The target is a putative gamma-glutamylcyclotransferase from the PVC group of bacteria. Its binding site is formed mostly by helices and loops, where aromatic and aliphatic side chains lie among acidic ones.

Target sequence: MSYMNLFAYGTLMWPEVLESVTGRRIAGTAAVLRGYRRLRVKGEHYPVVVPSSADCVEGVLYCGLTMQEFRLLDDFEGDQYDRIEADIGDDTAFVYVLSSDWKHIADSQRWNPEDLKPEQLAEFCSEYCGWDKIRD

The starting design, a 94-residue helical minibinder: PSLSDEEFEKKLRELAEELKKTAKETLKYAKEKGMTDSEAIILIRNIGWKMIDEEYEKVAELIGEAQIEKAKDWKHRAKRFFFMALALIMTASR

Here is the predicted structure of the unmutated complex.
């Protein structure tokens, strides 16, 4: 198998974030992951998803990623996530879900995509040394 | 051997400053070489990812096994900061 799909529900929903990891632009389409809920990570601005039979998560489906690109994504996501395969409509895609070893980092509150608007991304980077001024 | 929460945060801020400096220098170099924005981002990513991994290894040498999970969390935070900052750069250029 040379290519596979990715379902993104957090920071990777922004194509620029995915591009920063993979090194190429990949267009995404709106999609839904069923059987999971999206929660905040305690003290962080990014989410996790955990099993929840009555819930679903709106996100983005990216198609046609290579095995090398998934190796980069695995390194990017690290030990806190497990990569699993899920049905996304008629497609199959990989999803990075919270590892059972790390369940303690999940908050009880749901994560809202509005928590990572471009303005909030700029504010986040500014809190860590003024990256919004890097081109100046 | 251990690091306090304050020491971990100080190291994160210091790494973020070094990553910013390196990215700024790399962007200047990329412009001078006529590289595309995508090529420049790949170069910055490769250098910065290596810097994060190397700093993690230094932190791991300063701590005992009881803090390995905390150090992995610290490394993950550094990666999230860095890749979101790269996305900001790319968004500003688009």
């Amino acid at each position: 198998m040379s290519y596979m799909n990715l379902f993104a529900y957090g920071t990777l929903m922004w194509p620029e974030v995915l591009e920063s990891v993979t090194g190429r632009r990949i267009a995404g389409t709106a999609a839904v992951l069923r059987g999971y809920r999206r929660l905040r990570v305690k003290g962080e601005h990014y989410p996790v998803v955990v099993p929840s039979s009555a819930d679903c998560v709106e996100g983005v489906l990216y198609c046609g990623l290579t095995m090398q690109e998934f190796r980069l994504l695995d390194d990017f996501e690290g030990d806190q996530y497990d990569r699993i395969e899920a049905d996304i409509g008629d497609d199959t895609a990989f999803v990075y879900v919270l590892s059972s070893d790390w369940k303690h980092i999940a908050d009880s509150q749901r994560w809202n995509p509005e928590d990572l608007k471009p303005e909030q991304l700029a504010e986040f980077c500014s809190e860590y040394c003024g990256w919004d001024k890097i081109r100046d | 051997p251990s690091l306090s929460d304050e020491e971990f945060e100080k190291k994160l801020r210091e790494l973020a400053e070094e990553l910013k400096k390196t990215a700024k220098e790399t962007l200047k170099y990329a412009k001078e070489k006529g590289m595309t924005d995508s090529e420049a981002i790949i170069l910055i990513r490769n250098i910065g990812w290596k810097m994060i991994d190397e700093e993690y290894e230094k932190v791991a040498e300063l701590i005992g096994e009881a803090q390995i999970e905390k150090a992995k969390d610290w490394k993950h935070r550094a990666k999230r900061f860095f890749f979101m900052a790269l996305a900001l750069i790319m968004t500003a250029s688009r």

All structures and effects on binding here are computed predictions, not measurements. Each trial changes the incumbent, meaning the best design so far, and is compared with it.

## Trial 1: R94E

The binder's terminal Arg94 forms a salt bridge with target Glu19 but lies near the like-charged Arg25. Is the predicted effect of R94E on affinity enhancing, neutral or detrimental?

Neutral. Glu94 finds no lasting partner, and relief from repulsion may offset the lost bridge. The starting design remains the incumbent.

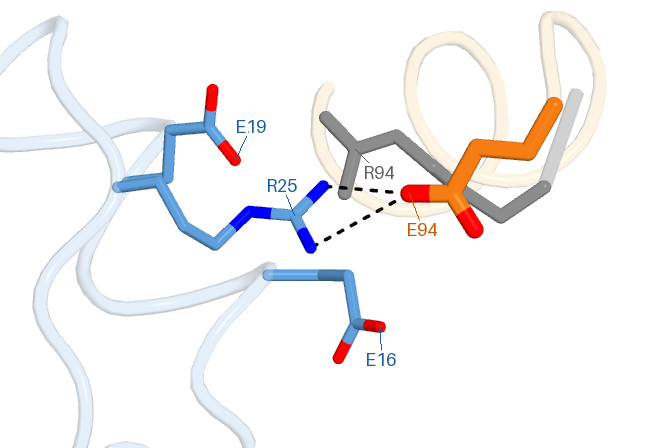
R94E near target Glu16, Glu19 and Arg25, with the old side chain gray, the new one orange and target residues blue. Dashes in these pictures mark polar contacts in a single prediction; the text goes by what most predictions agree on, which may be fewer bonds.

## Trial 2: I89V

Ile89, in binder helix 3, rests against target Trp131 and Ile134. Is it true that I89V leaves predicted binding unaffected?

Yes, essentially, and it is not kept. The shorter valine loses Ile134 but still reaches Trp131, suggesting that the extra methyl group adds little.

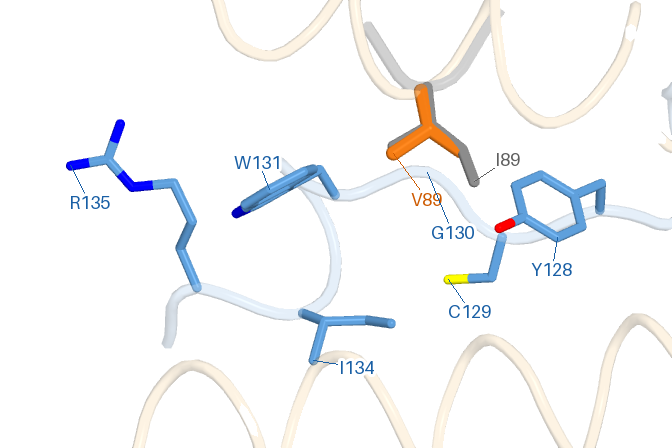
I89V beside target Trp131 and Ile134.

## Trial 3: R45G

Arg45, in binder helix 2, lies against target Val21 and hydrogen-bonds to its backbone. Is R45G a predicted improvement over the incumbent?

No, it is a step backward. The variant cannot be placed on the target with confidence. Glycine removes the hydrogen-bonding side chain and may also loosen the helix.

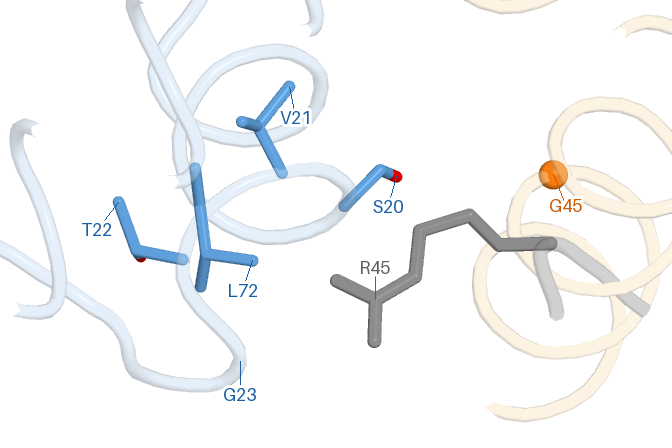
R45G near target Val21, Gly23 and Leu72.

## Trial 4: F83W

Phe83, in binder helix 3, nestles among target Ser20, Val21 and Phe76. Does F83W make this a weaker binder?

Yes, it is predicted to be weaker, and no reliable bound arrangement emerges. Tryptophan's double ring is probably too bulky for a space that accommodates phenylalanine.

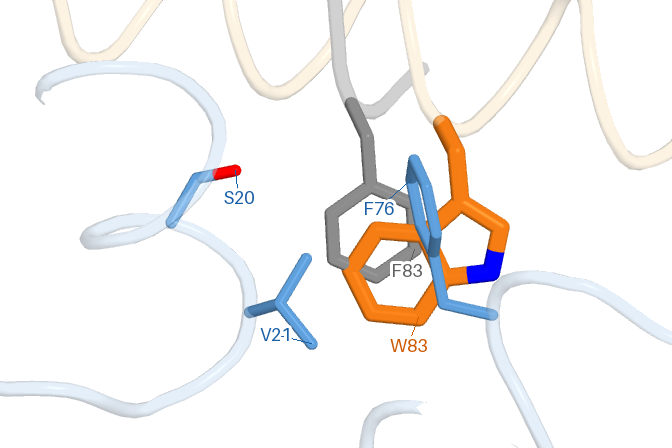
F83W among target Ser20, Val21 and Phe76.

## Trial 5: W49M

Trp49, in binder helix 2, leans on target Leu72 and Asp75. Does W49M weaken the interaction?

No, the modelled interaction tightens greatly, and this variant becomes the incumbent. Met49 only grazes Asp75, while binder Arg13, Phe81 and Leu88 gain contacts with target Tyr128, Cys125 and Trp131, respectively. Some other contacts lapse. A slim, flexible side chain in place of the rigid ring may let the whole binder settle better.

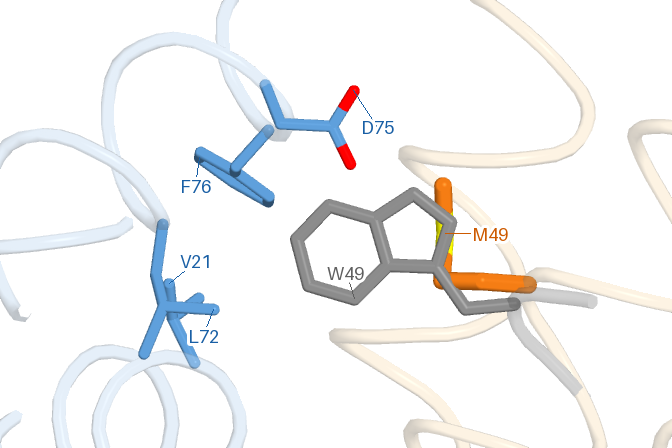
W49M near target Leu72, Asp75 and Phe76.

## Trial 6: R45I

In the new incumbent, Arg45 still hydrogen-bonds to the backbone of target Val21 and now touches Leu72. Is R45I expected to enhance affinity, leave it alone or harm it?

To harm it severely. The binder's placement becomes uncertain. Isoleucine offers nonpolar bulk but, like glycine, no side-chain hydrogen bond, so arginine's long reach to the target backbone is probably what matters.

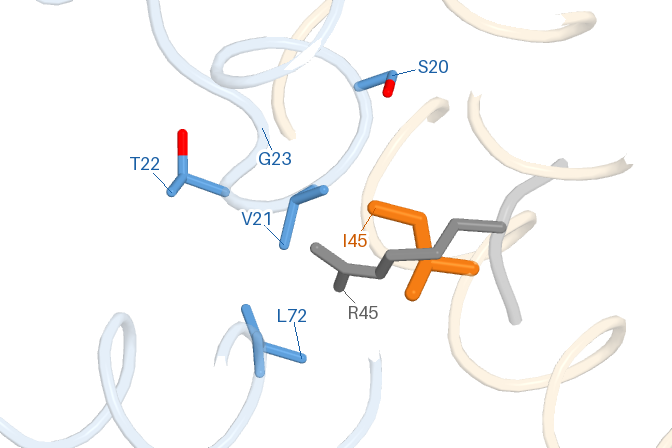
R45I near target Val21, Gly23 and Leu72.

## Trial 7: D73L

Asp73, in binder helix 3, hydrogen-bonds to target Gln80. Is it true that D73L leaves binding unaffected?

No, predicted binding rises, and D73L joins W49M in the incumbent. Leu73 fits against target Gln80, Trp102 and Ile105, and neighbouring binder Lys72 gains a salt bridge with target Asp79. Covering this largely nonpolar patch seems worth more than the hydrogen bond, and shedding a negative charge near an acidic surface may also help.

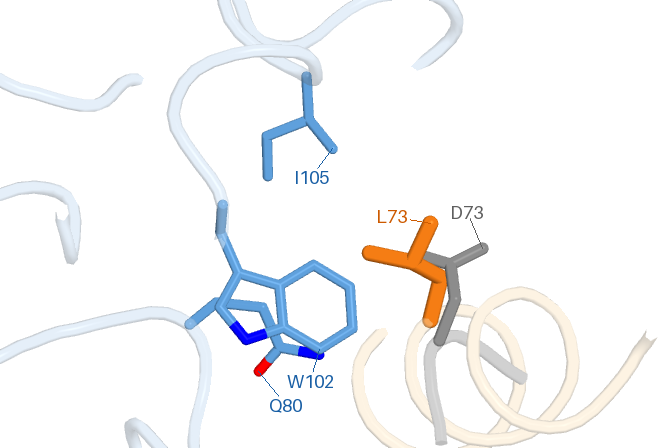
D73L beside target Gln80, Trp102 and Ile105.

## Trial 8: E9Q

Glu9, in binder helix 1, sits close to another acid, target Asp132. Does E9Q improve on the incumbent?

No, its computed binding is on par, so Glu9 stays. The neutral glutamine just brushes target Tyr128. The repulsion it removes is presumably mild, perhaps because water screens it.

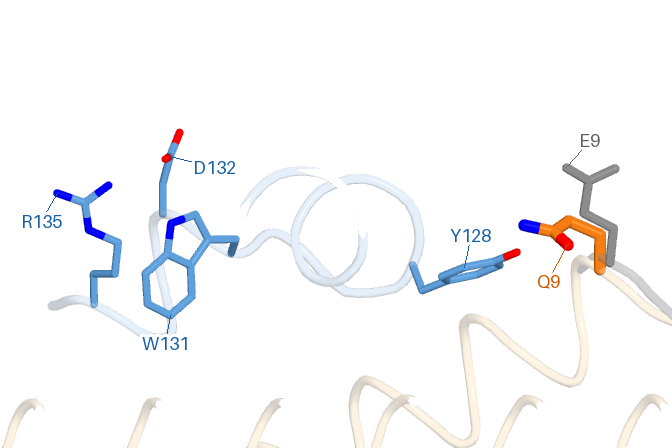
E9Q near target Tyr128 and Asp132.

## Trial 9: I68D

Ile68, in binder helix 3, has no persistent contact with the target. Does I68D make the binder weaker?

No, predicted binding is unchanged, and the incumbent stands. Aspartate finds no partner either, which probably explains why so different a side chain is tolerated.

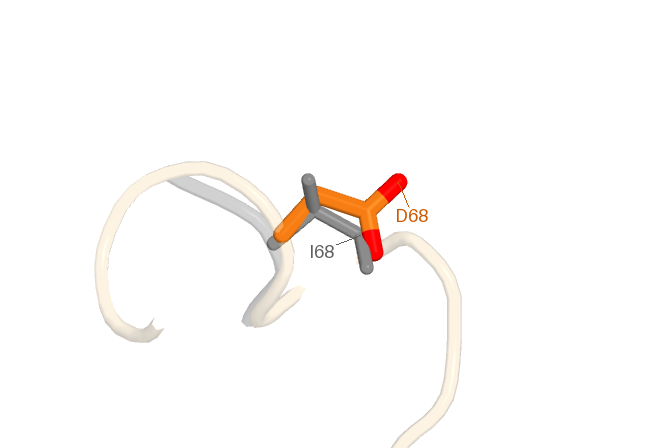
I68D, with no target residue close enough to be drawn.

## Trial 10: A85K

Ala85, in binder helix 3, makes only glancing contact with target Cys125. Does A85K weaken the interaction?

No, the modelled interaction is essentially unaffected, and alanine is retained. Lys85 does not engage the target consistently; its flexible chain may turn toward solvent and avoid burying its charge.

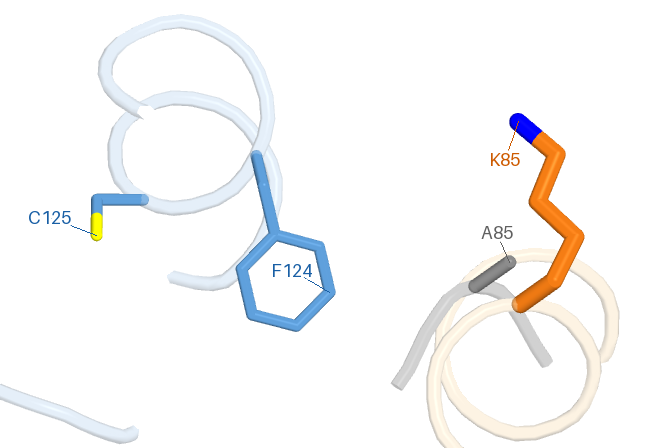
A85K beside target Phe124 and Cys125.

## Trial 11: I41K

Ile41, in binder helix 2, lies across target Glu19, Ser20 and Gly23. Is I41K enhancing, neutral or detrimental for predicted affinity?

Detrimental. Lys41 gives up those contacts and forms no stable salt bridge with Glu19. New contacts along binder helix 1 do not make up the difference. This end of the target helix appears to suit a compact nonpolar side chain better than a long charged one.

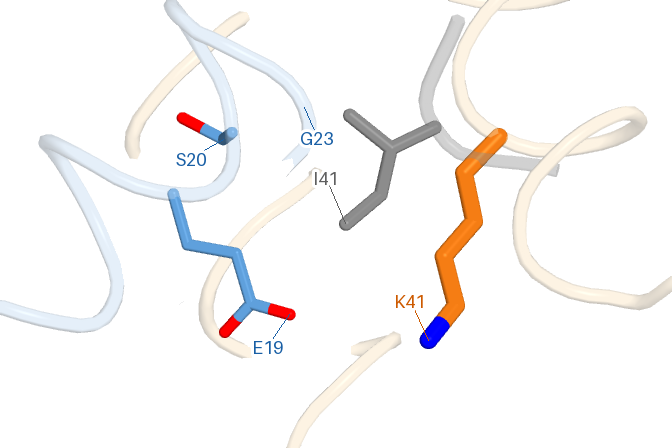
I41K beside target Glu19, Ser20 and Gly23.

## Trial 12: L88F

Leu88, in binder helix 3, meets target Leu121, Ala122 and Cys125. Is it true that L88F leaves predicted binding as it is?

Yes, essentially, so leucine stays. The ring keeps Leu121 and Cys125 and trades Ala122 for target Trp131, apparently an even exchange of hydrophobic contact.

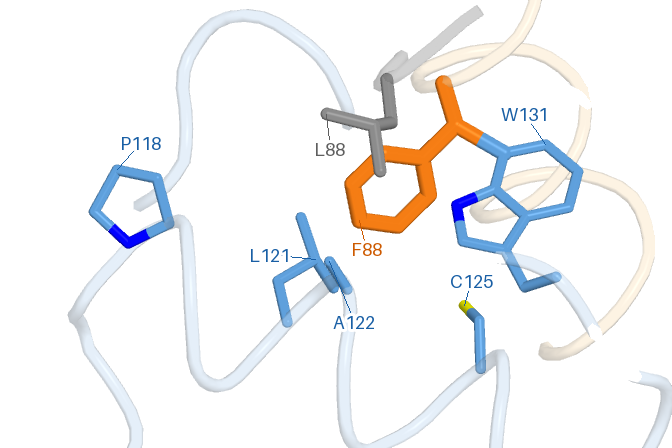
L88F among target Leu121, Ala122, Cys125 and Trp131.

## Trial 13: E17T

Glu17, in binder helix 1, skims target Tyr128. Is the E17T variant an improvement over the incumbent?

No, it is predicted to be on par and is set aside. Threonine makes an equally faint contact with target Cys129, suggesting that glutamate's charge matters little here.

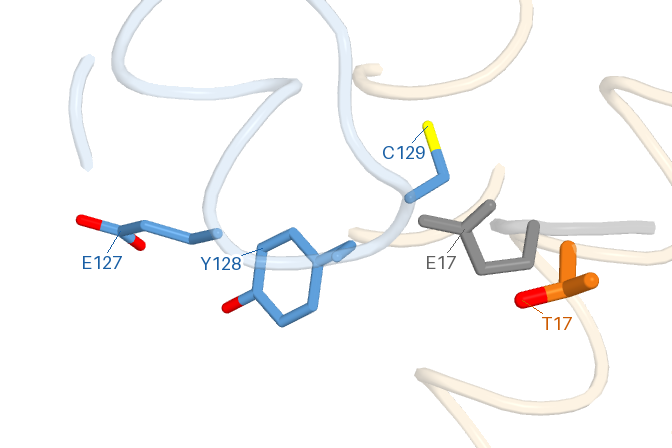
E17T near target Glu127, Tyr128 and Cys129.

## Trial 14: E17M

Binder Glu17 is therefore still in place, lightly touching target Tyr128. Does E17M make the binder weaker?

No, computed binding is unchanged, and the incumbent holds. Methionine does settle against target Cys129, but with three unlike side chains faring similarly, this position seems peripheral.

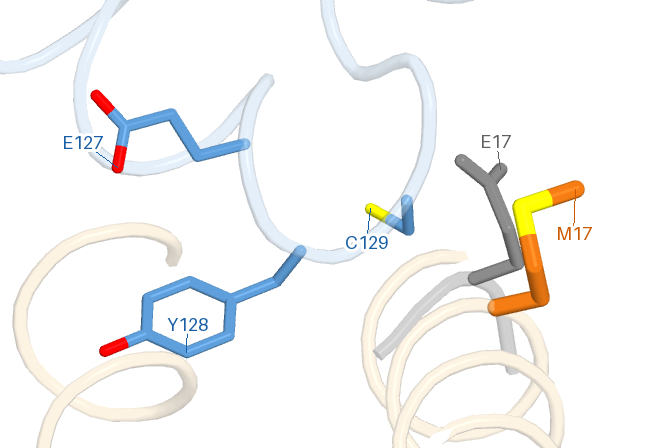
E17M near target Glu127, Tyr128 and Cys129.

## Trial 15: E57D

Glu57, in binder helix 2, makes no sustained contact with the target. Does E57D weaken the interaction?

No, the predicted interaction is much the same, and the change is not adopted. Aspartate keeps the charge and likewise stays clear of the target, so it probably has little to disturb.

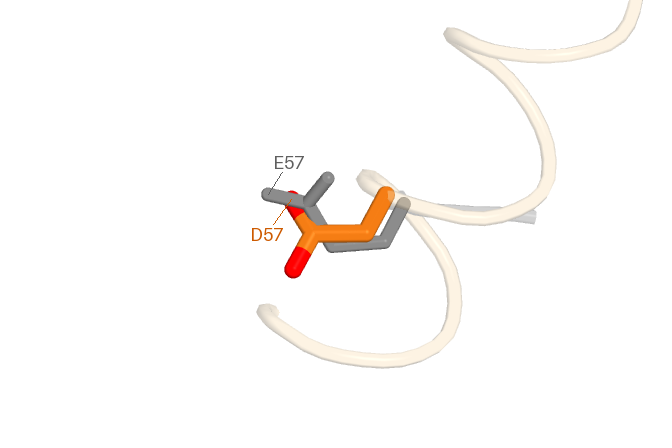
E57D, with no target residue near enough to show.

## Trial 16: T91E

Thr91, late in binder helix 3, only just reaches target Glu16. Is T91E expected to be enhancing, neutral or detrimental for affinity?

Neutral, so threonine remains. Glu91 lies against Glu16 and forms a salt bridge with target Arg25, but also approaches target Glu19. Attraction and repulsion may cancel on this mixed patch.

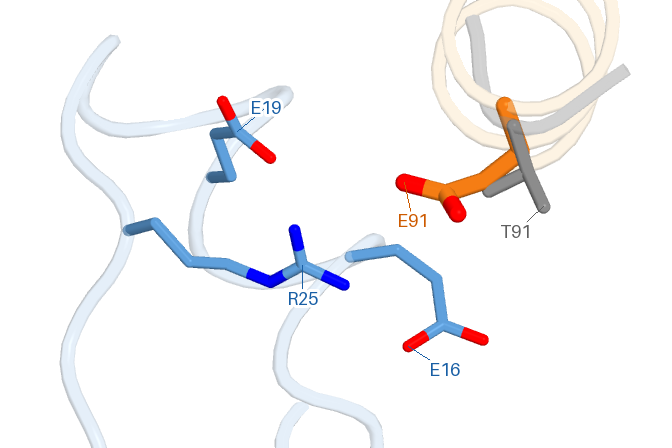
T91E near target Glu16, Glu19 and Arg25.

## What does this target want from a binder?

The best design carries W49M+D73L. It is predicted to bind far better than the start, and its interface is modelled with confidence.

Its sequence: PSLSDEEFEKKLRELAEELKKTAKETLKYAKEKGMTDSEAIILIRNIGMKMIDEEYEKVAELIGEAQIEKAKLWKHRAKRFFFMALALIMTASR

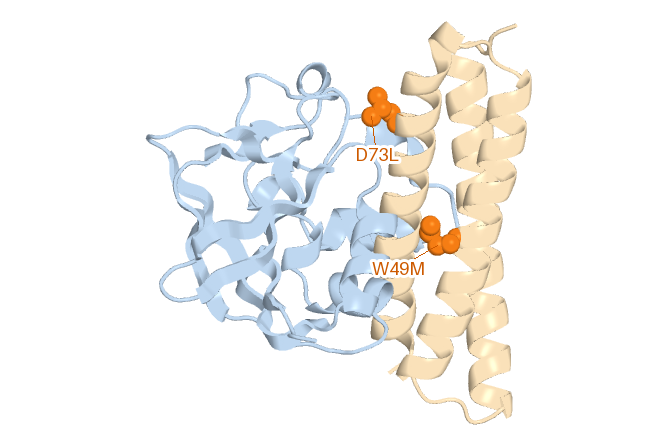
The final complex, with the target pale blue, the binder pale orange and the side chains of W49M+D73L as orange spheres.

The predictions favor an interface built around binder helix 3, with nonpolar side chains matched to the target's hydrophobic patches. Leucine at 73 covers target Trp102 and Ile105, phenylalanine at 83 fits against target Val21 and Phe76, and either leucine or phenylalanine serves at 88. Binder Lys72, Arg77 and Arg80 pair with target Asp79, Glu44 and Glu77, respectively, though no trial tests these bridges directly.

On binder helix 2, the predictions favor isoleucine at 41, arginine at 45 to reach the backbone of target Val21, and methionine at 49. They argue against tryptophan at 49 or 83, lysine at 41, aspartate at 73, and glycine or isoleucine at 45. Adjusting charges at the rim, or changing residues that scarcely meet the target, brings little predicted gain.